Client: The target is elongation factor P hydroxylase from Gammaproteobacteria: MSHAYQDLIKIFNDTFFAEYNTKLELGNDEPIYLPADDAVPYHRIVFARGFYASAMHEIAHWCVAGPQRRLLEDFGYWYEPDGRTEQVQAEFEKVEIRPQAYEWILSLSAGFPFTVSCDNLNGDFEPDRLAFMAKVHQEVVRIFEQGIPPRVEQLSQALREFYQVPELQLCQFEVK

The starting nanobody, numbered sequentially along its chain, is: EVQLVESGGGLVQAGGSLRLSCVASGIDVRDDYLAWYRQPPGNERDWVATIWGDDIDYADSVKGRFTVSRDNAKNTLYLQMNSLEPEDTATYYCWDLWDFIWGQGTLVTVSS

The two are predicted to dock like this:
């Protein structure tokens, strides 16, 4: 089964535009989330580099963002409110666990392989990939126990319908 | 609607203690990435501590003196501040990553 980011754009927009006034679109070098304004009266999730996986990654970050954060411009790097990142960047893994757990669920819902992203901010960090993936897996387990969050569940269902993927089971999530 | 309300600030002598509270609504403190920041007079906000799940991290300047905890039943985050120093004087803020929401802050003044 092929994975074109254009299909993901259509699926996302069909799922969320009416309720969340939000569209997914391809951008240039840097991902960005742009809230609606007078010129463009809907919110935009803009993904960059790496077609399908890049889009899925940005969608997952959108899925963790609460309603008030979704009214703000978000460059995808900023886990600190004023752009001061020295100590927050040292904890980059912690802030990425939940978004990447969502990305894993959504990727498998599309029948698309998931790989953790360990070096998203600086490029100076050389993480133990399997140790990080194990932390992401623990978050997936927690999500299945507590219930999949509404936006993740909505998109998972739309993806599974389009790609003809059966309902996910926890045993499909493997650390390797 | 997400709201964070800090309280518990006040005037204290050096060496003293205070406990700050951050009462949350619209989020669950158990499941959120929450932080304490402080803004000394005339300066920028500095990170103090972060809590997410069972993970708690502290800035070097407060490690061993400050303790973060939660009361899930009251949906409240706490900052226990011990061995206070004049350099700890600041407005203390609670912050939520997923909604980028700040509380209004609570002033702590530590006199020498």
């Amino acid at each position: 089964m092929s994975h074109a980011y254009q299909d993901l754009i259509k699926i996302f927009n069909d799922t969320f535009f009416a309720e969340y006034n939000t569209k997914l679109e391809l951008g240039n070098d840097e991902p960005i989330y742009l809230p609606a304004d007078d010129a463009v009266p809907y919110h935009r999730i803009v993904f960059a580099r790496g077609f399908y996986a890049s889009a899925m990654h940005e969608i997952a970050h959108w899925c963790v963002a609460g309603p008030q954060r979704r009214l703000l411009e978000d460059f995808g790097y900023w886990y600190e409110p004023d752009g001061r990142t020295e100590q927050v960047q040292a904890e980059f893994e912690k802030v990425e666990i939940r978004p990447q757990a969502y990305e894993w669920i959504l990727s498998l819902s599309a029948g698309f392989p998931f790989t953790v992203s360990c070096d998203n901010l600086n490029g100076d960090f050389e993480p133990d990939r399997l140790a990080f993936m194990a932390k992401v897996h623990q978050e997936v387990v927690r999500i299945f126990e507590q219930g999949i969050p509404p936006r993740v569940e909505q998109l998972s269902q739309a993806l599974r319908e389009f790609y003809q993927v059966p309902e996910l089971q926890l045993c499909q999530f493997e650390v390797k | 609607e997400v709201q964070l309300v800090e309280s518990g600030g006040g005037l204290v002598q050096a060496g003293g203690s205070l406990r700050l509270s951050c009462v949350a609504s619209g989020i669950d403190v158990r499941d959120d990435y929450l932080a304490w920041y402080r803004q000394p007079p005339g300066n920028e906000r500095d990170w103090v501590a972060t809590i997410w799940g069972d993970d708690i991290d502290y800035a070097d300047s407060v490690k061993g003196r400050f303790t973060v905890s939660r009361d899930n039943a009251k949906n409240t985050l706490y900052l226990q501040m011990n061995s206070l120093e004049p350099e700890d004087t600041a407005t203390y803020y609670c912050w939520d990553l997923w909604d980028f929401i700040w509380g209004q802050g609570t002033l702590v003044t530590v006199s020498s």

Consultant: All structures and binding outcomes here are predictions from modelled complexes, not measurements.

Client: What does Asp31Asn/Tyr33Phe/Asp99Glu do to the binder?

Consultant: Predicted binding is weaker. Originally, the backbone of binder Asp31 hydrogen-bonds to target Arg98, Tyr33 rests on target Val95, and Asp99 bonds to the target backbone at Gln68 and Arg69. The variant cannot be placed reliably, so the cause is unclear.

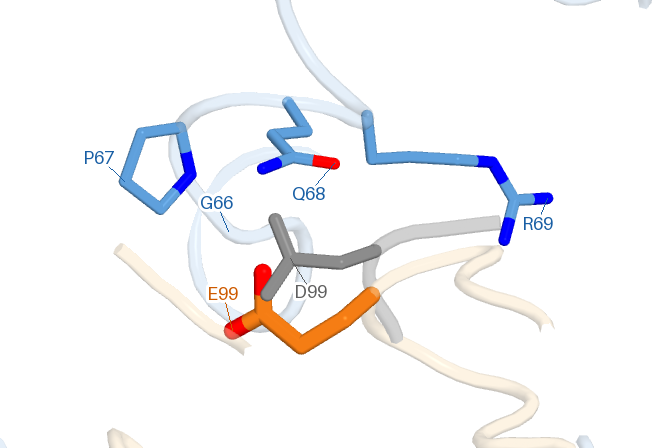
Asp99Glu, with the old side chain gray, the new one orange, and target Gly66, Gln68 and Arg69 blue. Only one of the repeated predictions is pictured each time, with dashes for its possible hydrogen bonds; only those that persist from model to model count as bonds in the text.

Client: And Trp52Phe/Asp57Leu/Phe100Ala?

Consultant: Predicted affinity falls, with no dependable pose. The substitutions shrink the ring lying on target Ile97 and Arg98, remove a salt bridge to target Lys94, and delete the ring against target Arg69 and Leu72. Any of these could matter.

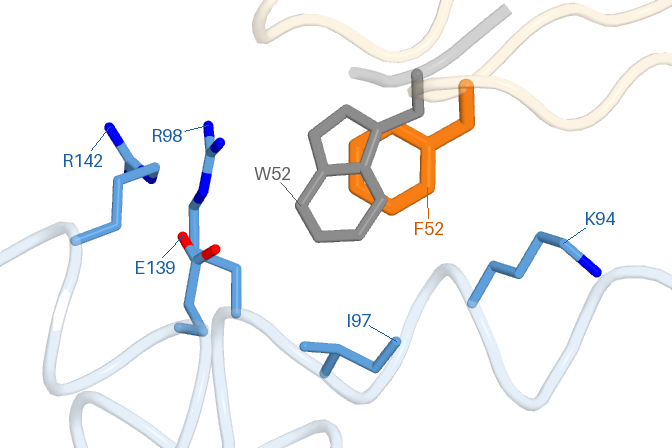
Trp52Phe beside target Ile97, Arg98 and Glu139.

Client: What about Asp31Lys/Trp98Asp/Asp99Met?

Consultant: It is predicted to bind far more weakly, and its placement is uncertain. Binder Trp98 covers target Val64 and Arg98, which a small, charged aspartate probably cannot do. Lys31 would also bring positive charge toward that arginine.

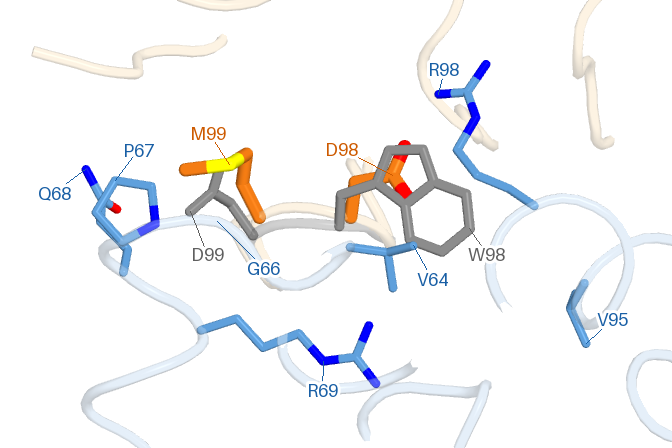
Trp98Asp/Asp99Met laid onto the earlier pose, near target Val64, Arg69 and Arg98.

Client: How does Gly53His fare?

Consultant: Predicted affinity rises, making this the baseline. Glycine at this CDR2 position makes no lasting contact, whereas histidine hydrogen-bonds to target Glu139 and Arg142 and leans against the arginine. A ring that can both donate and accept hydrogen bonds plausibly suits this patch of mixed charge.

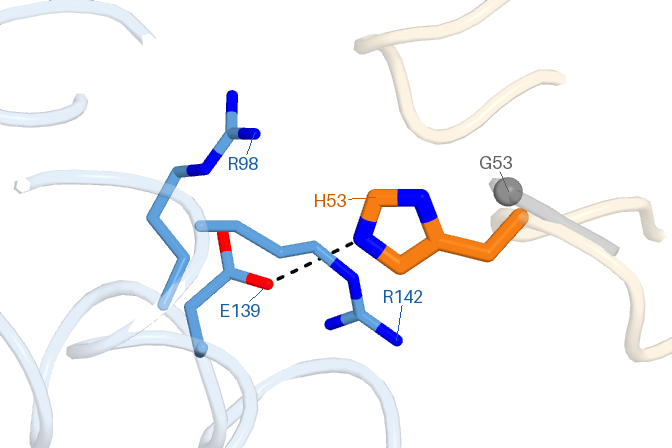
Gly53His beside target Glu139 and Arg142.

Client: What happens with Asp31Thr/Tyr33His/Phe100Ile?

Consultant: Predicted binding is much weaker. In the baseline, Tyr33 lies against target Lys94 and Val95, and Phe100 against target Arg69 and Leu72. Smaller replacements may fit less well, but there is no trustworthy pose to confirm it.

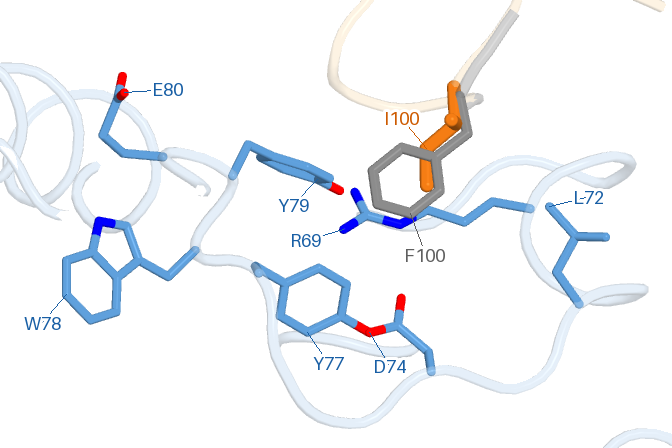
Phe100Ile near target Arg69 and Leu72.

Client: And Asp57Ser/Leu97Gln/Phe100Ala?

Consultant: This is predicted to stabilize the complex and becomes the baseline. Binder Asp57 pairs with target Lys94 but sits near the negative Glu91; neutral serine hydrogen-bonds to both, probably easing repulsion. In CDR3, Gln97 keeps leucine's contacts with target Arg69 and Val95, while Ala100 retains target Arg69 and loses Leu72. Binder His53 also loses its bond to target Arg142. No substitution can be credited alone.

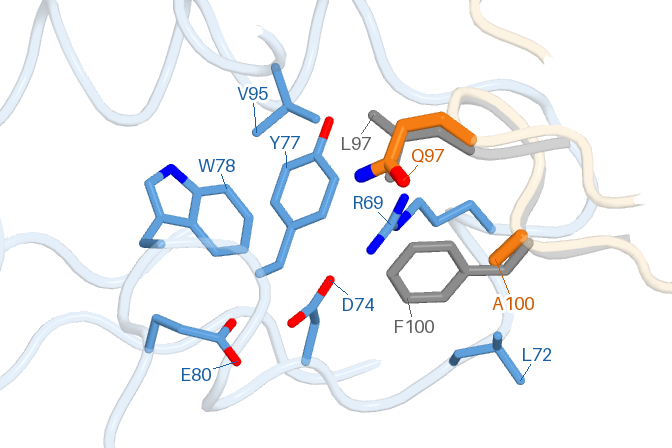
Leu97Gln/Phe100Ala near target Arg69, Leu72 and Val95.

Client: What does His53Asp do?

Consultant: Predicted affinity falls. Aspartate loses the hydrogen bond to target Glu139 and only grazes Arg142. It is probably too short and may be repelled by the glutamate. A new salt bridge from binder Asp31 to target Arg142 does not compensate.

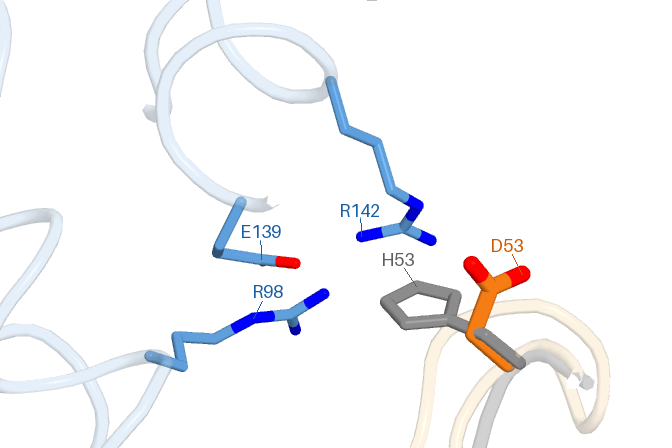
His53Asp beside target Glu139 and Arg142.

Client: How about Trp52Phe/Ser57Met/Asp99Ser?

Consultant: It is far inferior by the score, and its binding geometry is unresolved. Methionine cannot reproduce serine's hydrogen bonds to target Glu91 and Lys94. The other substitutions shrink side chains resting on target Ile97 and Gln68, so blame may be shared.

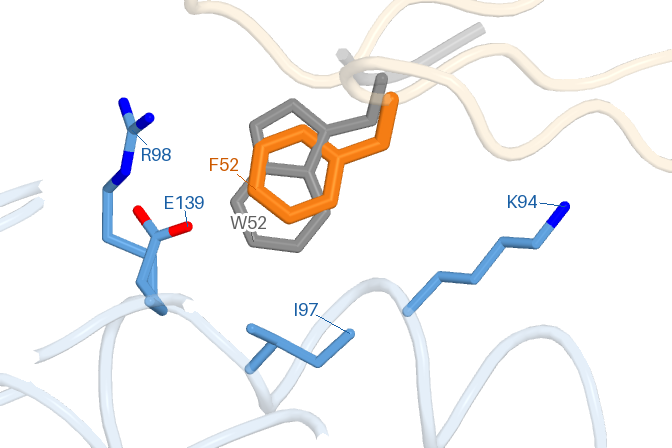
Trp52Phe near target Lys94, Ile97 and Arg98.

Client: And Asp55Leu/Gln97Phe/Ala100Tyr?

Consultant: Predicted affinity falls sharply. Leucine cannot keep binder Asp55's salt bridge to target Lys94, and the new CDR3 rings might crowd target Arg69. Without a credible pose, that remains conjecture.

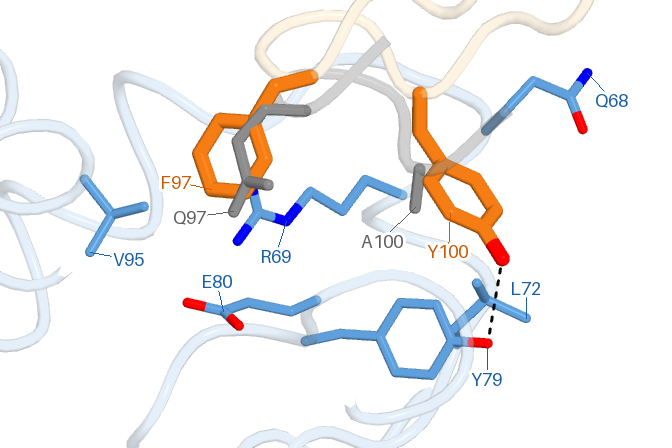
Gln97Phe/Ala100Tyr near target Arg69, Leu72 and Val95.

Client: What comes of Trp52Tyr/His53Glu/Asp99His?

Consultant: It is predicted to bind more weakly. Binder Tyr52 gains hydrogen bonds to target Arg98 and Glu139, and Glu53 forms a salt bridge with target Arg142. However, Glu53 also approaches the like-charged target Glu139, and His99 loses the bonds to the target backbone at Gln68 and Arg69. Those costs may outweigh the gains.

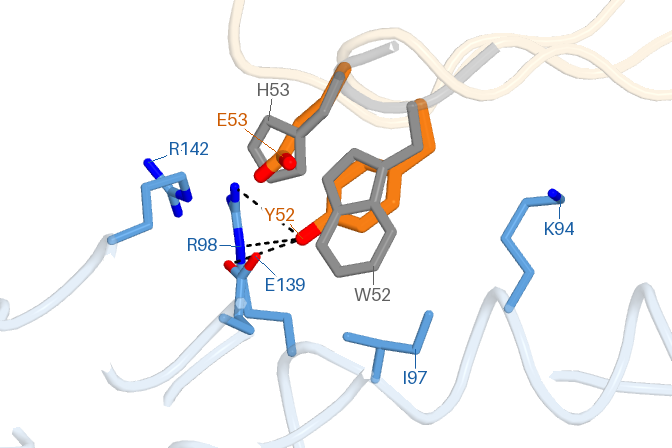
Trp52Tyr/His53Glu beside target Arg98, Glu139 and Arg142.

Client: What about Thr50Val/Tyr58Glu/Ala100Tyr?

Consultant: Predicted binding is far weaker. Yet binder Tyr100 adds hydrogen bonds to target Arg69 and Asp74, Glu58's backbone bonds to target Gln87, and Val50 loses only a faint touch on target Glu91. The contacts do not explain this result.

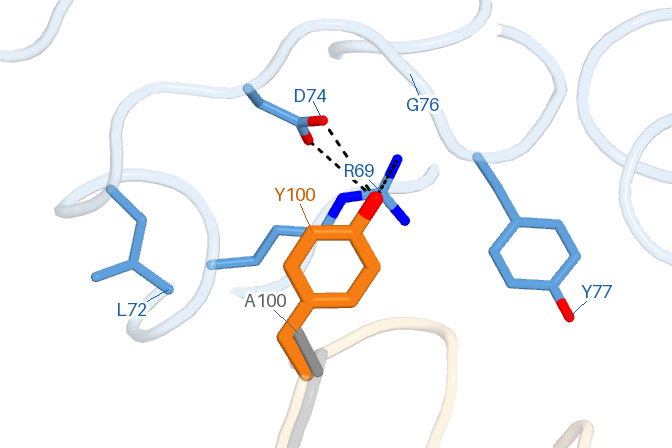
Ala100Tyr near target Arg69, Leu72 and Asp74.

Client: And Asp31Glu/Thr50Ala/Tyr58Phe?

Consultant: It is predicted to bind more tightly, and all three carry forward. The longer Glu31 in CDR1 keeps aspartate's salt bridge to target Arg98 and also reaches Arg142. Binder Ala50 and Phe58 merely brush target Glu91 and Gln87, respectively. The added charge pairing may help, but it is not isolated.

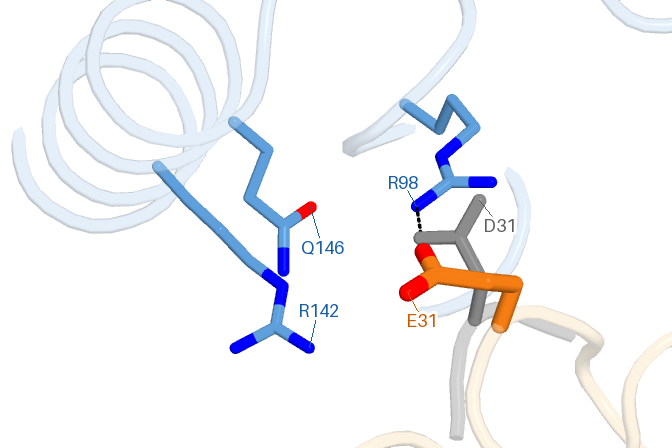
Asp31Glu near target Arg98, Arg142 and Gln146.

Client: How does Ala50Ser/Asp55Thr/Asp99Lys do?

Consultant: It is predicted to destabilize the complex greatly, leaving no reliable arrangement. Threonine removes the charge paired with target Lys94, while lysine would put a positive charge near target Arg69, where binder Asp99 holds the backbone. Both are plausible costs.

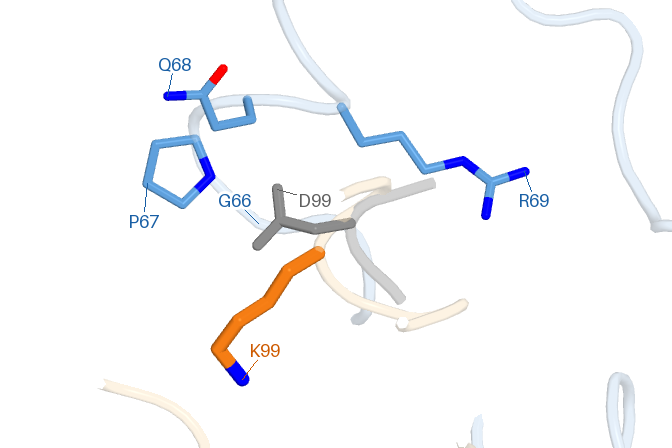
Asp99Lys beside target Gly66, Gln68 and Arg69.

Client: What about Tyr33Phe/His53Asp/Ala100Phe?

Consultant: Predicted affinity falls steeply. Binder Phe33 loses tyrosine's hydrogen bond to target Glu91, and Asp53 abandons target Glu139 and Arg142, although Phe100 adds contact with target Tyr77. His53Asp is unfavorable alone, so it probably contributes.

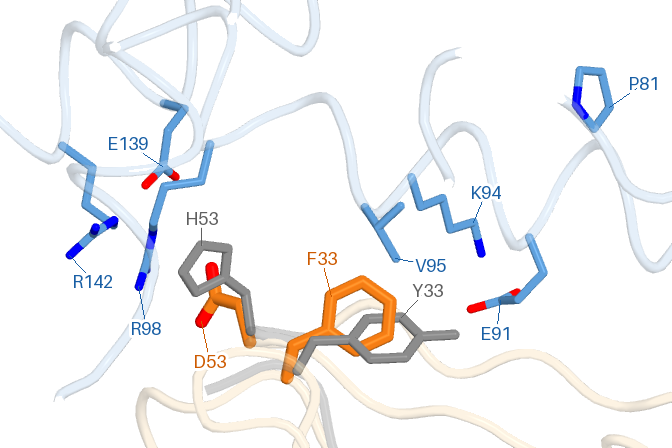
Tyr33Phe/His53Asp near target Glu91, Val95, Glu139 and Arg142.

Client: And Arg30Ser/Ala50Gly/Phe58Asn?

Consultant: This variant is inferior by the score. Binder position 30 has no steady contact either way, and only marginal touches on target Glu91 and Gln87 disappear. The contacts explain little here.

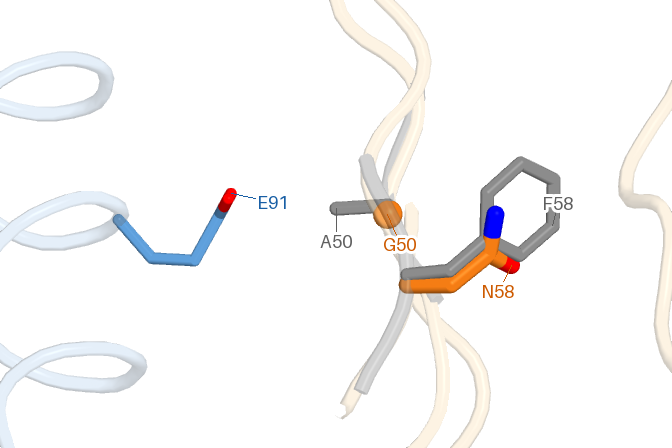
Ala50Gly/Phe58Asn with target Glu91.

Client: What does Ala50Thr do alone?

Consultant: Predicted binding is weaker. Both side chains only skim target Glu91, and binder Tyr33 gains contact with target Lys94, so the interface offers no clear reason.

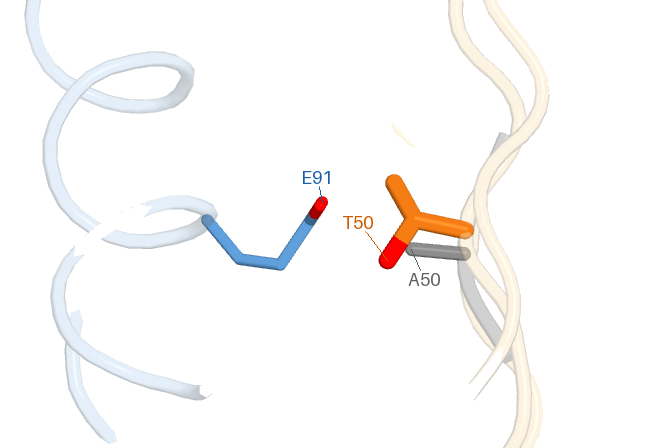
Ala50Thr beside target Glu91.

Client: How about Glu31Asp/Tyr33Phe/Ala50Thr?

Consultant: Predicted binding is stronger, and this becomes the baseline. Binder Asp31 gives up the salt bridge to target Arg142. Phe33 loses the hydrogen bond to target Glu91 but rests on Lys94 and Val95, while Thr50 now bonds to target Glu91 and sits against Phe92. The binder's framework Tyr37 and Trp47 gain contact with target Phe92 and Val88, respectively.

Since Ala50Thr alone is unfavorable, its effect appears to depend on its neighbors. Perhaps removing tyrosine's hydroxyl frees the glutamate for threonine, though that pairing is not isolated.

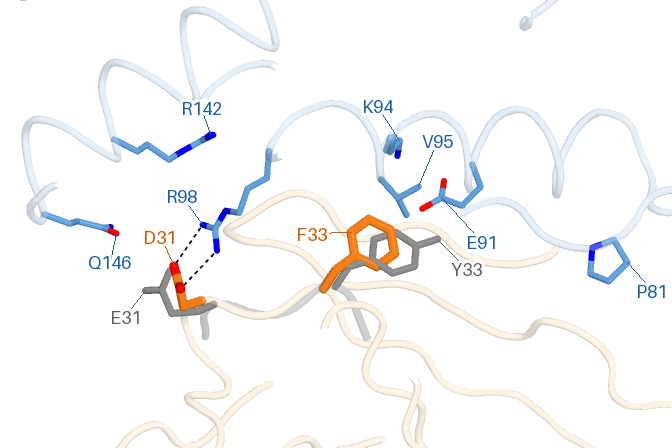
Glu31Asp/Tyr33Phe near target Glu91, Val95, Arg98 and Arg142.

Client: And Ser57His?

Consultant: It is predicted to bind much more weakly. Histidine keeps the hydrogen bonds to target Glu91 and Lys94 and adds packing against the glutamate, so lost contacts are not the explanation. Its bulk may be awkward there.

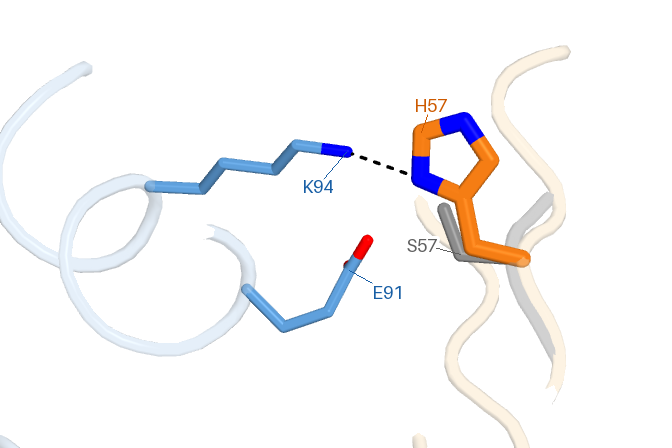
Ser57His beside target Glu91 and Lys94.

Client: Which design is best overall?

Consultant: The baseline carrying Tyr33Phe/Gly53His/Asp57Ser/Tyr58Phe/Leu97Gln/Phe100Ala relative to the start. Its predicted binding is far stronger than the original's, with a confidently modelled interface: EVQLVESGGGLVQAGGSLRLSCVASGIDVRDDFLAWYRQPPGNERDWVATIWHDDISFADSVKGRFTVSRDNAKNTLYLQMNSLEPEDTATYYCWDQWDAIWGQGTLVTVSS

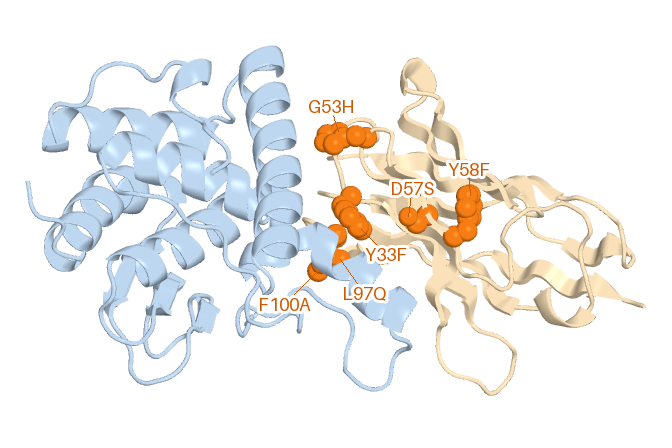
The whole final complex, with the target pale blue, the binder pale orange, and side chains differing from the start as orange spheres.

Client: What does this target want from a binder?

Consultant: The predictions favor a CDR3 that holds the target loop from Gly66 to Arg69 through backbone hydrogen bonds, with bulky Trp98 and short, acidic Asp99 flanked by Gln97 and a small Ala100. Along the target's helical surface, they favor aromatic binder residues at 33, 47 and 52, and acids at 31 and 55 to pair with target Arg98 and Lys94.

Where target charges are mixed, polar hydrogen-bonding side chains do best: His53 by target Glu139 and Arg142, Ser57 by target Glu91 and Lys94, and Thr50 when accompanied by Phe33 and Asp31.

Single substitutions argue against aspartate at binder position 53 and histidine at 57. Replacing Trp52, Asp55, Trp98 or Asp99, or returning a ring to position 100, also looks unfavorable, though that evidence comes only from combined substitutions.